Side-chain edits in a minibinder against an Alistipes leucine-rich repeat protein

A binder at this site had to meet a mixed surface, with aspartates and a glutamate lying among arginines, leucines and a tryptophan. Burying charged groups costs hydration, which the partner must repay. The target was a leucine-rich repeat domain-containing protein from uncultured Alistipes sp., and the binder had 63 residues. All structures and binding effects were computed rather than measured, and may be mistaken.

Target sequence: MADDERVEDSKRRFITIADPAFEAYLLRTWDLDHDGRISYYEAERVLHIDCAGLGIESLYGIGNFTSLQTLDCSSNELTSLDVSRLLRLERLDCSRNELVLLRLGELRGLWLLDCADNRLDYLNLEYAGSLSDLDCANNRLTTLDISKCQPHMLSVEATGNEPLYLLYKGRNQLIDRLLLDGNVQIEER

Starting binder: SVEEAYRELLEFARKNLSPEAAEELARAPPEQFWAIKEKNLPQGTREYKRMRMLISEFLHLRQ

Backbone model:
Amino acid sequence: MADDERVEDSKRRFITIADPAFEAYLLRTWDLDHDGRISYYEAERVLHIDCAGLGIESLYGIGNFTSLQTLDCSSNELTSLDVSRLLRLERLDCSRNELVLLRLGELRGLWLLDCADNRLDYLNLEYAGSLSDLDCANNRLTTLDISKCQPHMLSVEATGNEPLYLLYKGRNQLIDRLLLDGNVQIEER
Amino acid sequence: SVEEAYRELLEFARKNLSPEAAEELARAPPEQFWAIKEKNLPQGTREYKRMRMLISEFLHLRQ
Repeated sequence: MADDERVEDSKRRFITIADPAFEAYLLRTWDLDHDGRISYYEAERVLHIDCAGLGIESLYGIGNFTSLQTLDCSSNELTSLDVSRLLRLERLDCSRNELVLLRLGELRGLWLLDCADNRLDYLNLEYAGSLSDLDCANNRLTTLDISKCQPHMLSVEATGNEPLYLLYKGRNQLIDRLLLDGNVQIEER
Repeated sequence: SVEEAYRELLEFARKNLSPEAAEELARAPPEQFWAIKEKNLPQGTREYKRMRMLISEFLHLRQ
């Protein structure tokens, strides 16, 4: 009864998307009723978003896609991204943007992150315990701490971070493929 | 499934790599997939990035 009322109500409420290019993409892709709006009901059922290369400056509103498993927002003009509400996210590609801030929150199912080619000076992976594939190349990181990530990582790319001098890894953490510039010290923790 | 991920990776290689590279990938153990990508695709291309994703998905599911 209460769940049925919540579902019916979610069909009559509509999400707010700030960026016109992102809104146009969403309407073109997910507006099943063709009413020029995206209901919360529709947003909550989207599993995959590919909005790469669309000139998007903001993904404000993305937090309403609470069932999202994959997000590709690469090759846009984003300066910040907050995906902390996307608790089911497994793969994120936010590469080739202008990000100075990336907020992941506690995405414990995230196993692939591509944030390469941005302007990040900090990347918080404290709660990324399933992360096994990380590309953070071509950013501005000074340190990188992957010690809380998956104990067996498949790939880590952190080249092109000019100020990067220190990588923290777990004592018994295995990394199959690790690409670093030559000046980076590795410290176990 | 892991079988579907592998099939998708091989199909990508047939369409986007030389026939020799695609055959090399099809015969290679998974540990060599990264090297085959580096050898055959320039960094910064859409194809390089797509192949990276396909390899990662296959390896992830295989575990």

Each mutant was built on and compared with the parent sequence, meaning the best design up to that point. Edits always refer to the binder.

Mutant 1. K37E replaced a helix 3 lysine that lay near the like charge of target R177. Engineered into the parent sequence, it was predicted to tighten binding greatly. E37 formed a salt bridge with R177, and binder Q43 gained hydrogen bonds to target E157 and T159. Relief of repulsion probably contributed, and the edit was kept.

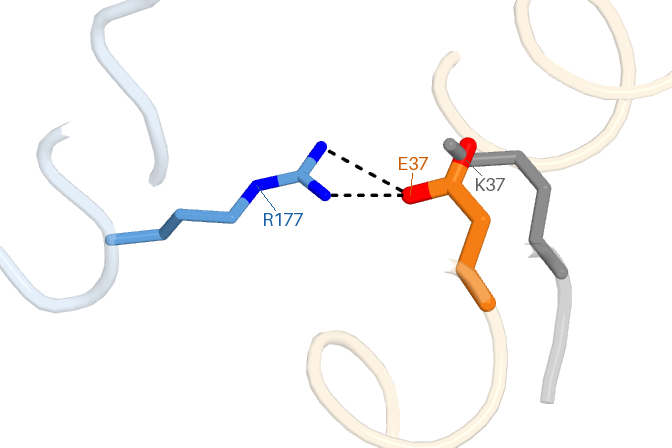
K37E beside target R177, with the old side chain gray, the new one orange and target residues blue. Throughout, dashed lines are the polar contacts of just the one model drawn; the discussion ignores those that don't recur across predictions.

Mutant 2. E38K reversed the charge of a helix 3 glutamate that also paired with target R177. With this edit, predicted binding came out about equal to the parent's. K38 only grazed target L179. The lost bridge seemed dispensable, perhaps because binder E37 still faced R177. The parent was retained.

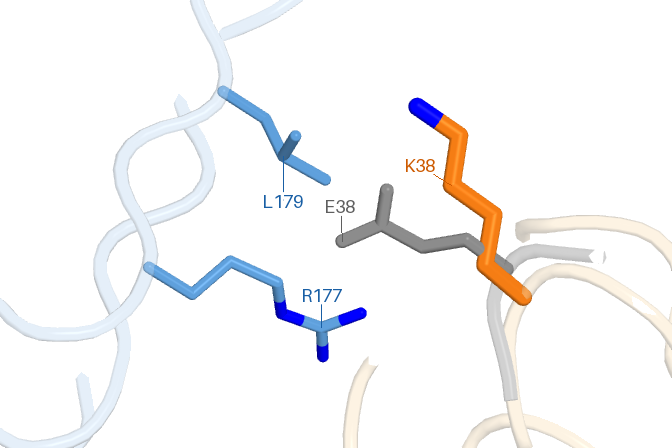
E38K with target R177 and L179.

Mutant 3. E38H/R52A/H60Y altered that glutamate and two helix 4 residues. R52 had formed salt bridges with target D133 and E157 and contacted L134, D135 and S155, while H60 lay against target W111. When these edits entered the binder, predicted affinity fell sharply, and they were dropped. Y60 still met W111, but H38 had no stable partner and A52 scarcely reached the target. Losing the arginine's network was the likeliest cause, although it was not isolated.

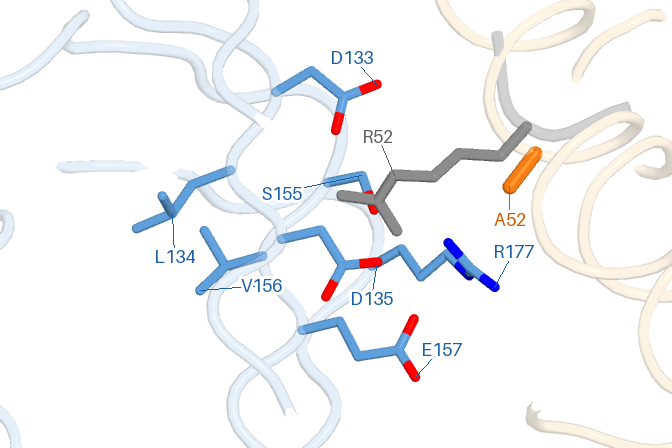
R52A with target D133, D135, S155 and E157.

Mutant 4. Y48W/R52P/E57H changed three helix 4 residues: Y48, hydrogen-bonded to target E157 and R177; R52, paired with target D133 and E157; and E57, paired with target R91. The combination loosened modelled binding severely and was discarded. No reliable bound arrangement emerged. Proline could have both removed the charge and distorted the helix, but the other edits may have contributed.

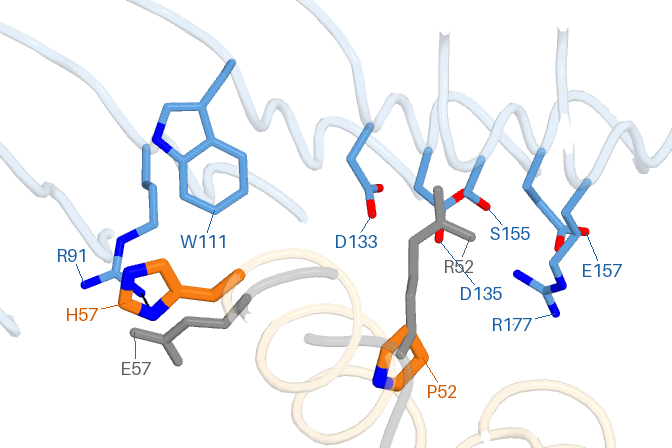
R52P and E57H with target R91, D133 and E157.

Mutant 5. E38D/M53F shortened the acid facing target R177 and replaced a helix 4 methionine that brushed target L112. Computed binding came out much like that of the parent, which stayed in place. D38 kept the salt bridge and F53 rested against target R91 and L112, while binder W34 lost its packing against target L154. These changes may have offset one another.

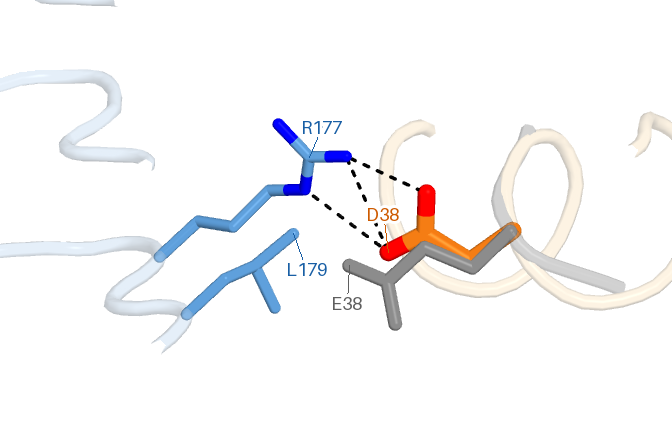
E38D with target R177 and L179.

Mutant 6. W34D/Y48S/Q63N removed two aromatic rings and shortened the terminal residue. W34 in helix 3 had hydrogen-bonded to the backbone of target L154 and lain against L154, S155 and R177. Y48 had bonded to target E157 and R177, whereas Q63 made only glancing contact. Predicted affinity dropped steeply, and the edits were set aside. The binder could not be placed with confidence, plausibly because small polar groups could not replace the rings' packing and reach.

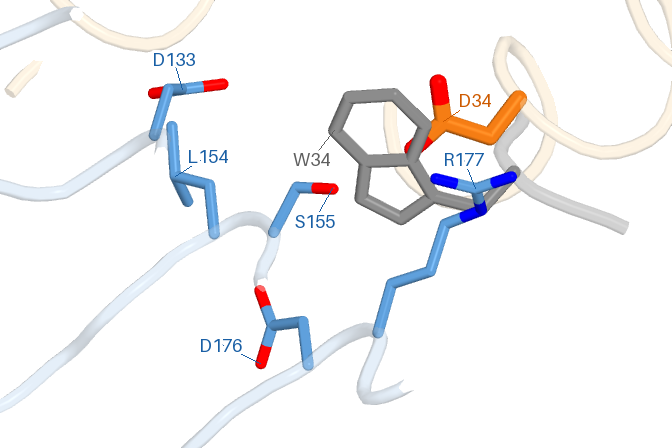
W34D with target L154, S155 and R177.

Mutant 7. Q43L replaced the loop glutamine that hydrogen-bonded to target E157 and T159. Introduced into the parent sequence, it was predicted to preserve binding. L43 only skimmed target E157 and L179, suggesting that those hydrogen bonds had added little net benefit. The parent was unchanged.

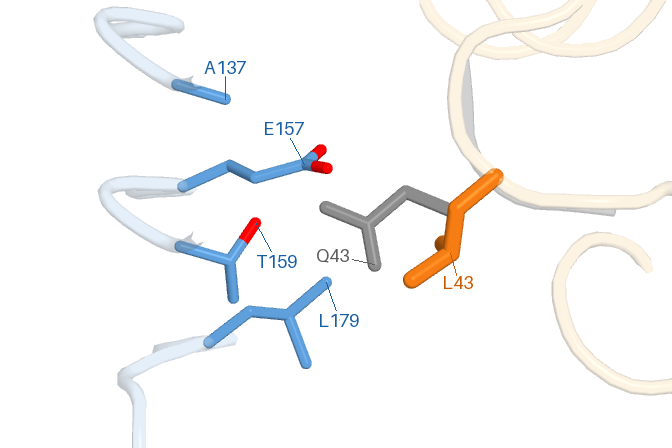
Q43L with target E157, T159 and L179.

Mutant 8. K49W/H60F/Q63V changed a helix 4 lysine paired with target D114 and D135, the histidine against target W111, and the loosely engaged terminal glutamine. Modelled binding came out far weaker than the parent's, and none of the edits was kept. No dependable complex was obtained. A bulky, neutral indole probably suited the aspartates poorly, though its effect could not be separated from the others.

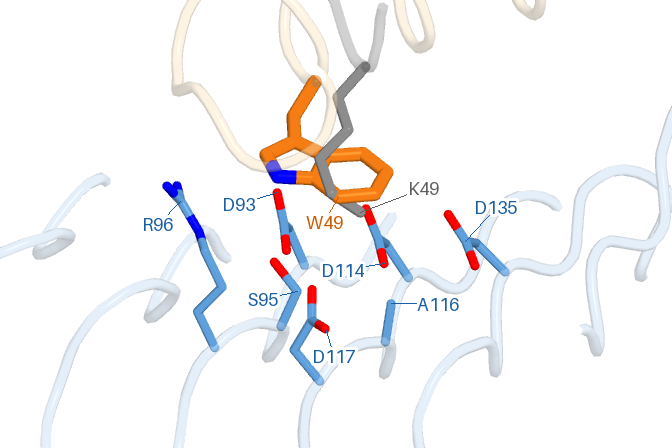
K49W with target D93, D114 and D135.

Mutant 9. E31S/E37F/Q43R replaced a helix 3 glutamate with no lasting target contact, the glutamate paired with target R177, and the glutamine bonded to target E157 and T159. With all three in the binder, predicted affinity rose, giving a new parent sequence. R43 formed salt bridges with target D117, D135 and E157, while F37 lightly touched R177 and S31 remained unengaged. Binder K49 shifted from target D135 toward D93 and S95. The arginine's fit to the acidic cluster was a plausible but unproven explanation. Tolerance of F37 suggested that removing the original lysine had mattered more than adding an acid.

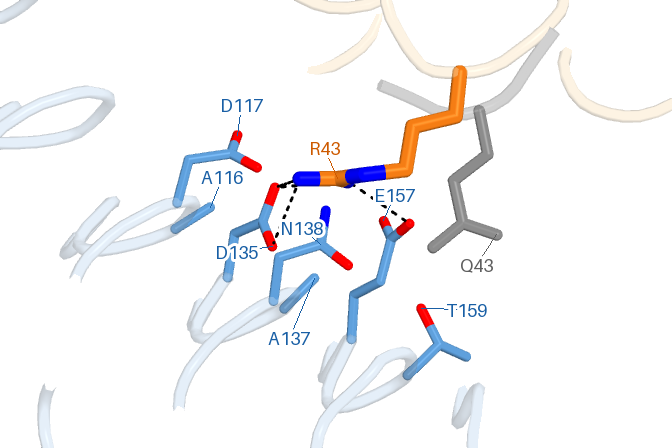
Q43R with target D117, D135 and E157.

Mutant 10. W34D/E38L/K49Y replaced the tryptophan at target L154, S155 and R177, the glutamate paired with R177, and the lysine bound to target D93, S95 and D114. These edits were predicted to loosen binding greatly and were not adopted. The binder's placement was uncertain. Since position 38 had tolerated even charge reversal, losing W34 or K49 seemed the more probable cause.

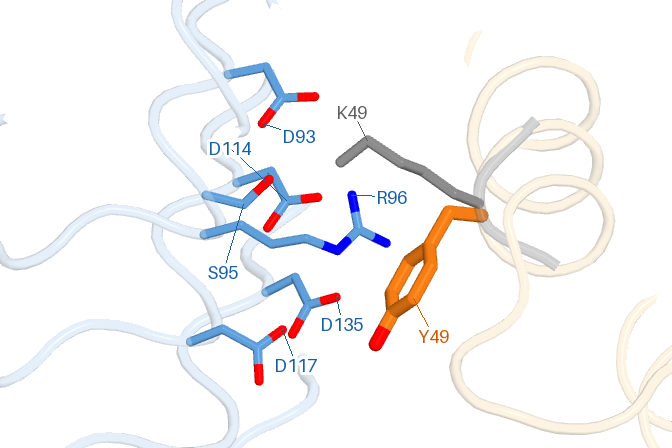
K49Y, laid onto the parent's pose, with target D93, S95 and D114.

Mutant 11. E38D/E47A shortened the acid paired with target R177 and removed a helix 4 glutamate that had no consistent target contact. Computed binding came out stronger than the parent's, and both edits were carried forward. D38 kept its bridge, A47 found no partner, and binder K49 lost its bridge to target D114. The contacts did not explain the gain. Alanine may have stabilized the helix or reduced repulsion from the acidic surface.

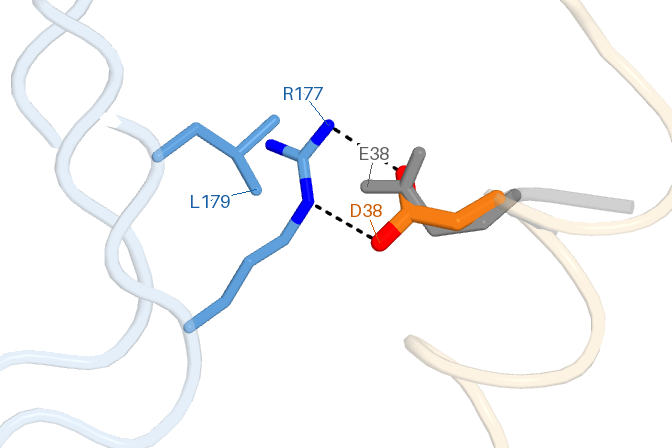
E38D beside target R177 and L179.

Mutant 12. R43E/R52M replaced both arginines facing the target's acids, R43 at D117, D135 and E157, and R52 at D133 and E157. Once these edits were introduced, predicted affinity fell a long way, so the parent stood. No credible binding mode was found. Removing two positive charges and adding a negative one probably left the acidic cluster without adequate partners.

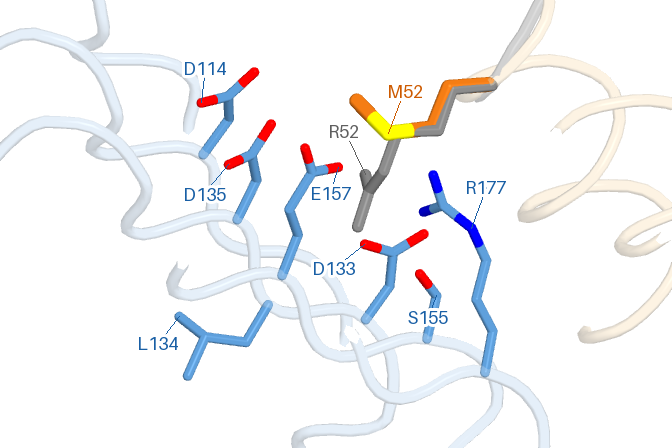
R52M, laid onto the parent's pose, with target D133, D135 and E157.

Mutant 13. E57D shortened the glutamate paired with target R91. Built into the parent sequence, it left modelled binding essentially unchanged and was not taken up. D57 formed the same salt bridge, presumably because the flexible arginine could accommodate either length.

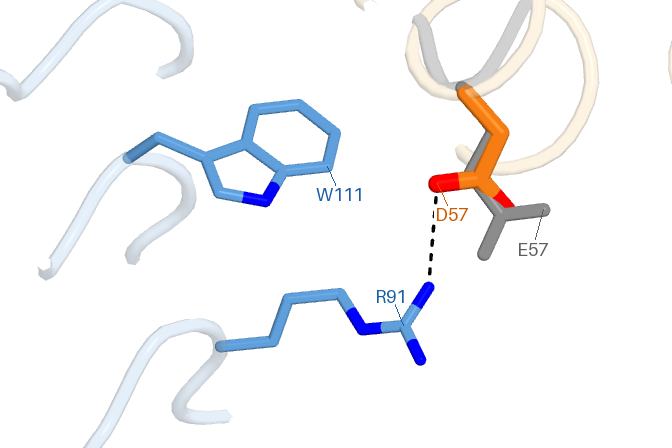
E57D with target R91 and W111.

Mutant 14. V2A/M53Q/E57I changed an N-terminal valine with no regular target contact, the methionine grazing target L112, and the glutamate paired with target R91. Predicted binding came out stronger, and this mutant became the parent sequence. Q53 hydrogen-bonded to target D93 and D114, I57 nestled against target R91 and W111, and A2 stayed unengaged. Binder R52 now bridged target D114, D133 and D135. An amide beside the acids and a hydrocarbon beside the indole appeared better matched, but no edit could be credited alone.

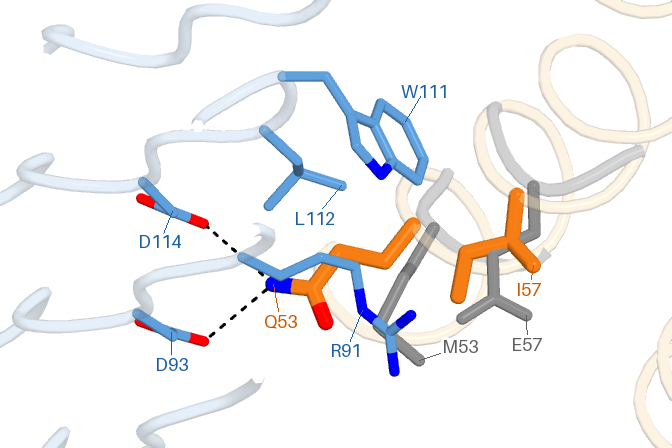
M53Q and E57I with target R91, D93, W111 and D114.

Mutant 15. R52Y replaced the arginine that bridged target D114, D133 and D135. With tyrosine in its place, predicted affinity fell heavily, and the edit was dropped. Y52 lay against D135 without any salt bridge, and binder W34 and Y48 lost hydrogen bonds to target L154 and R177, respectively. This single edit isolated the importance of R52, whose charge a neutral ring apparently could not replace.

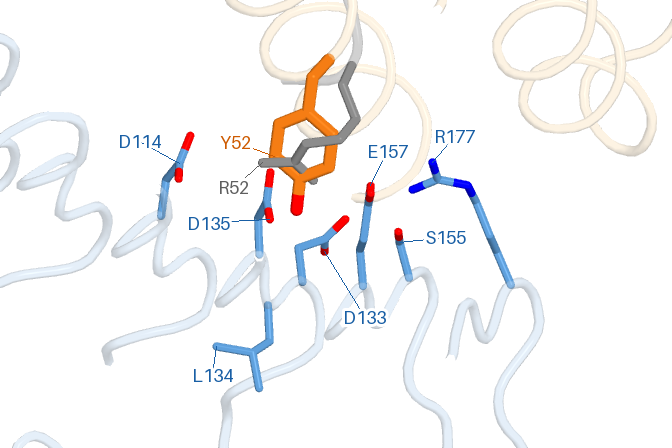
R52Y with target D114, D133 and D135.

Mutant 16. R52M put a flexible, uncharged chain in place of the same arginine at the three target aspartates. Engineered into the parent sequence, it loosened computed binding drastically and was not kept. The complex could not be modelled reliably. As with alanine, proline and tyrosine, the missing guanidinium group was the probable common factor.

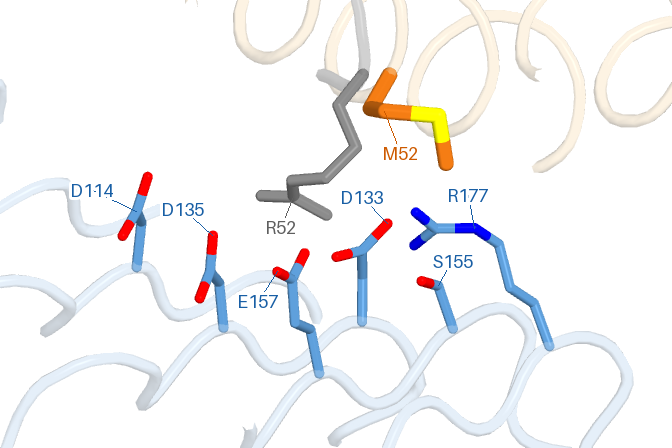
R52M with target D114, D133 and D135.

The best design overall was mutant 14, which carried V2A/E31S/K37F/E38D/Q43R/E47A/M53Q/E57I relative to the start. It was predicted to bind far more strongly than the starting binder, with a confidently modelled interface.

Final binder: SAEEAYRELLEFARKNLSPEAAEELARAPPSQFWAIFDKNLPRGTRAYKRMRQLISIFLHLRQ

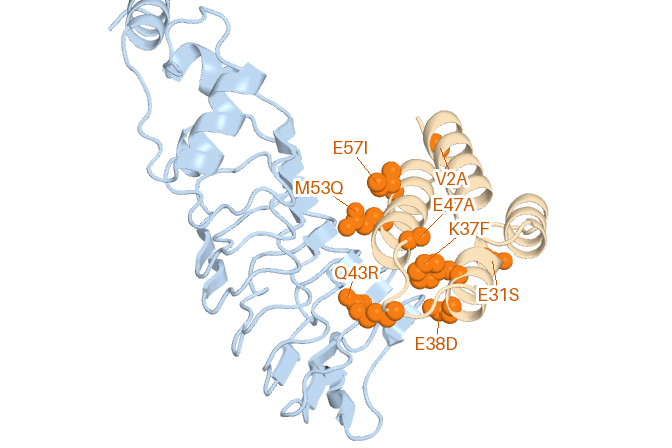
The final complex, with the target pale blue, the binder pale orange and side chains differing from the start as orange spheres.

The predictions favored positive, hydrogen-bonding side chains over the target's acidic strands. The firmest case was binder R52 at target D114, D133 and D135. Evidence from combined edits also supported binder R43 at target D117, D135 and E157, K49 at target D93 and S95, and Q53 at target D93 and D114.

Around these, the models favored keeping binder W34 at target L154 and S155, and Y48 at target E157 and R177, although neither was tested alone. Binder I57 and H60 covered target W111, and L59 met target L154. Near target R177, binder position 37 accepted glutamate or phenylalanine, and position 38 was permissive. The changes to avoid, by these predictions, were lysine at 37, loss of arginine at 52 and, less certainly, aromatic residues at 49, an acid at 43 or small polar residues at 34 and 48.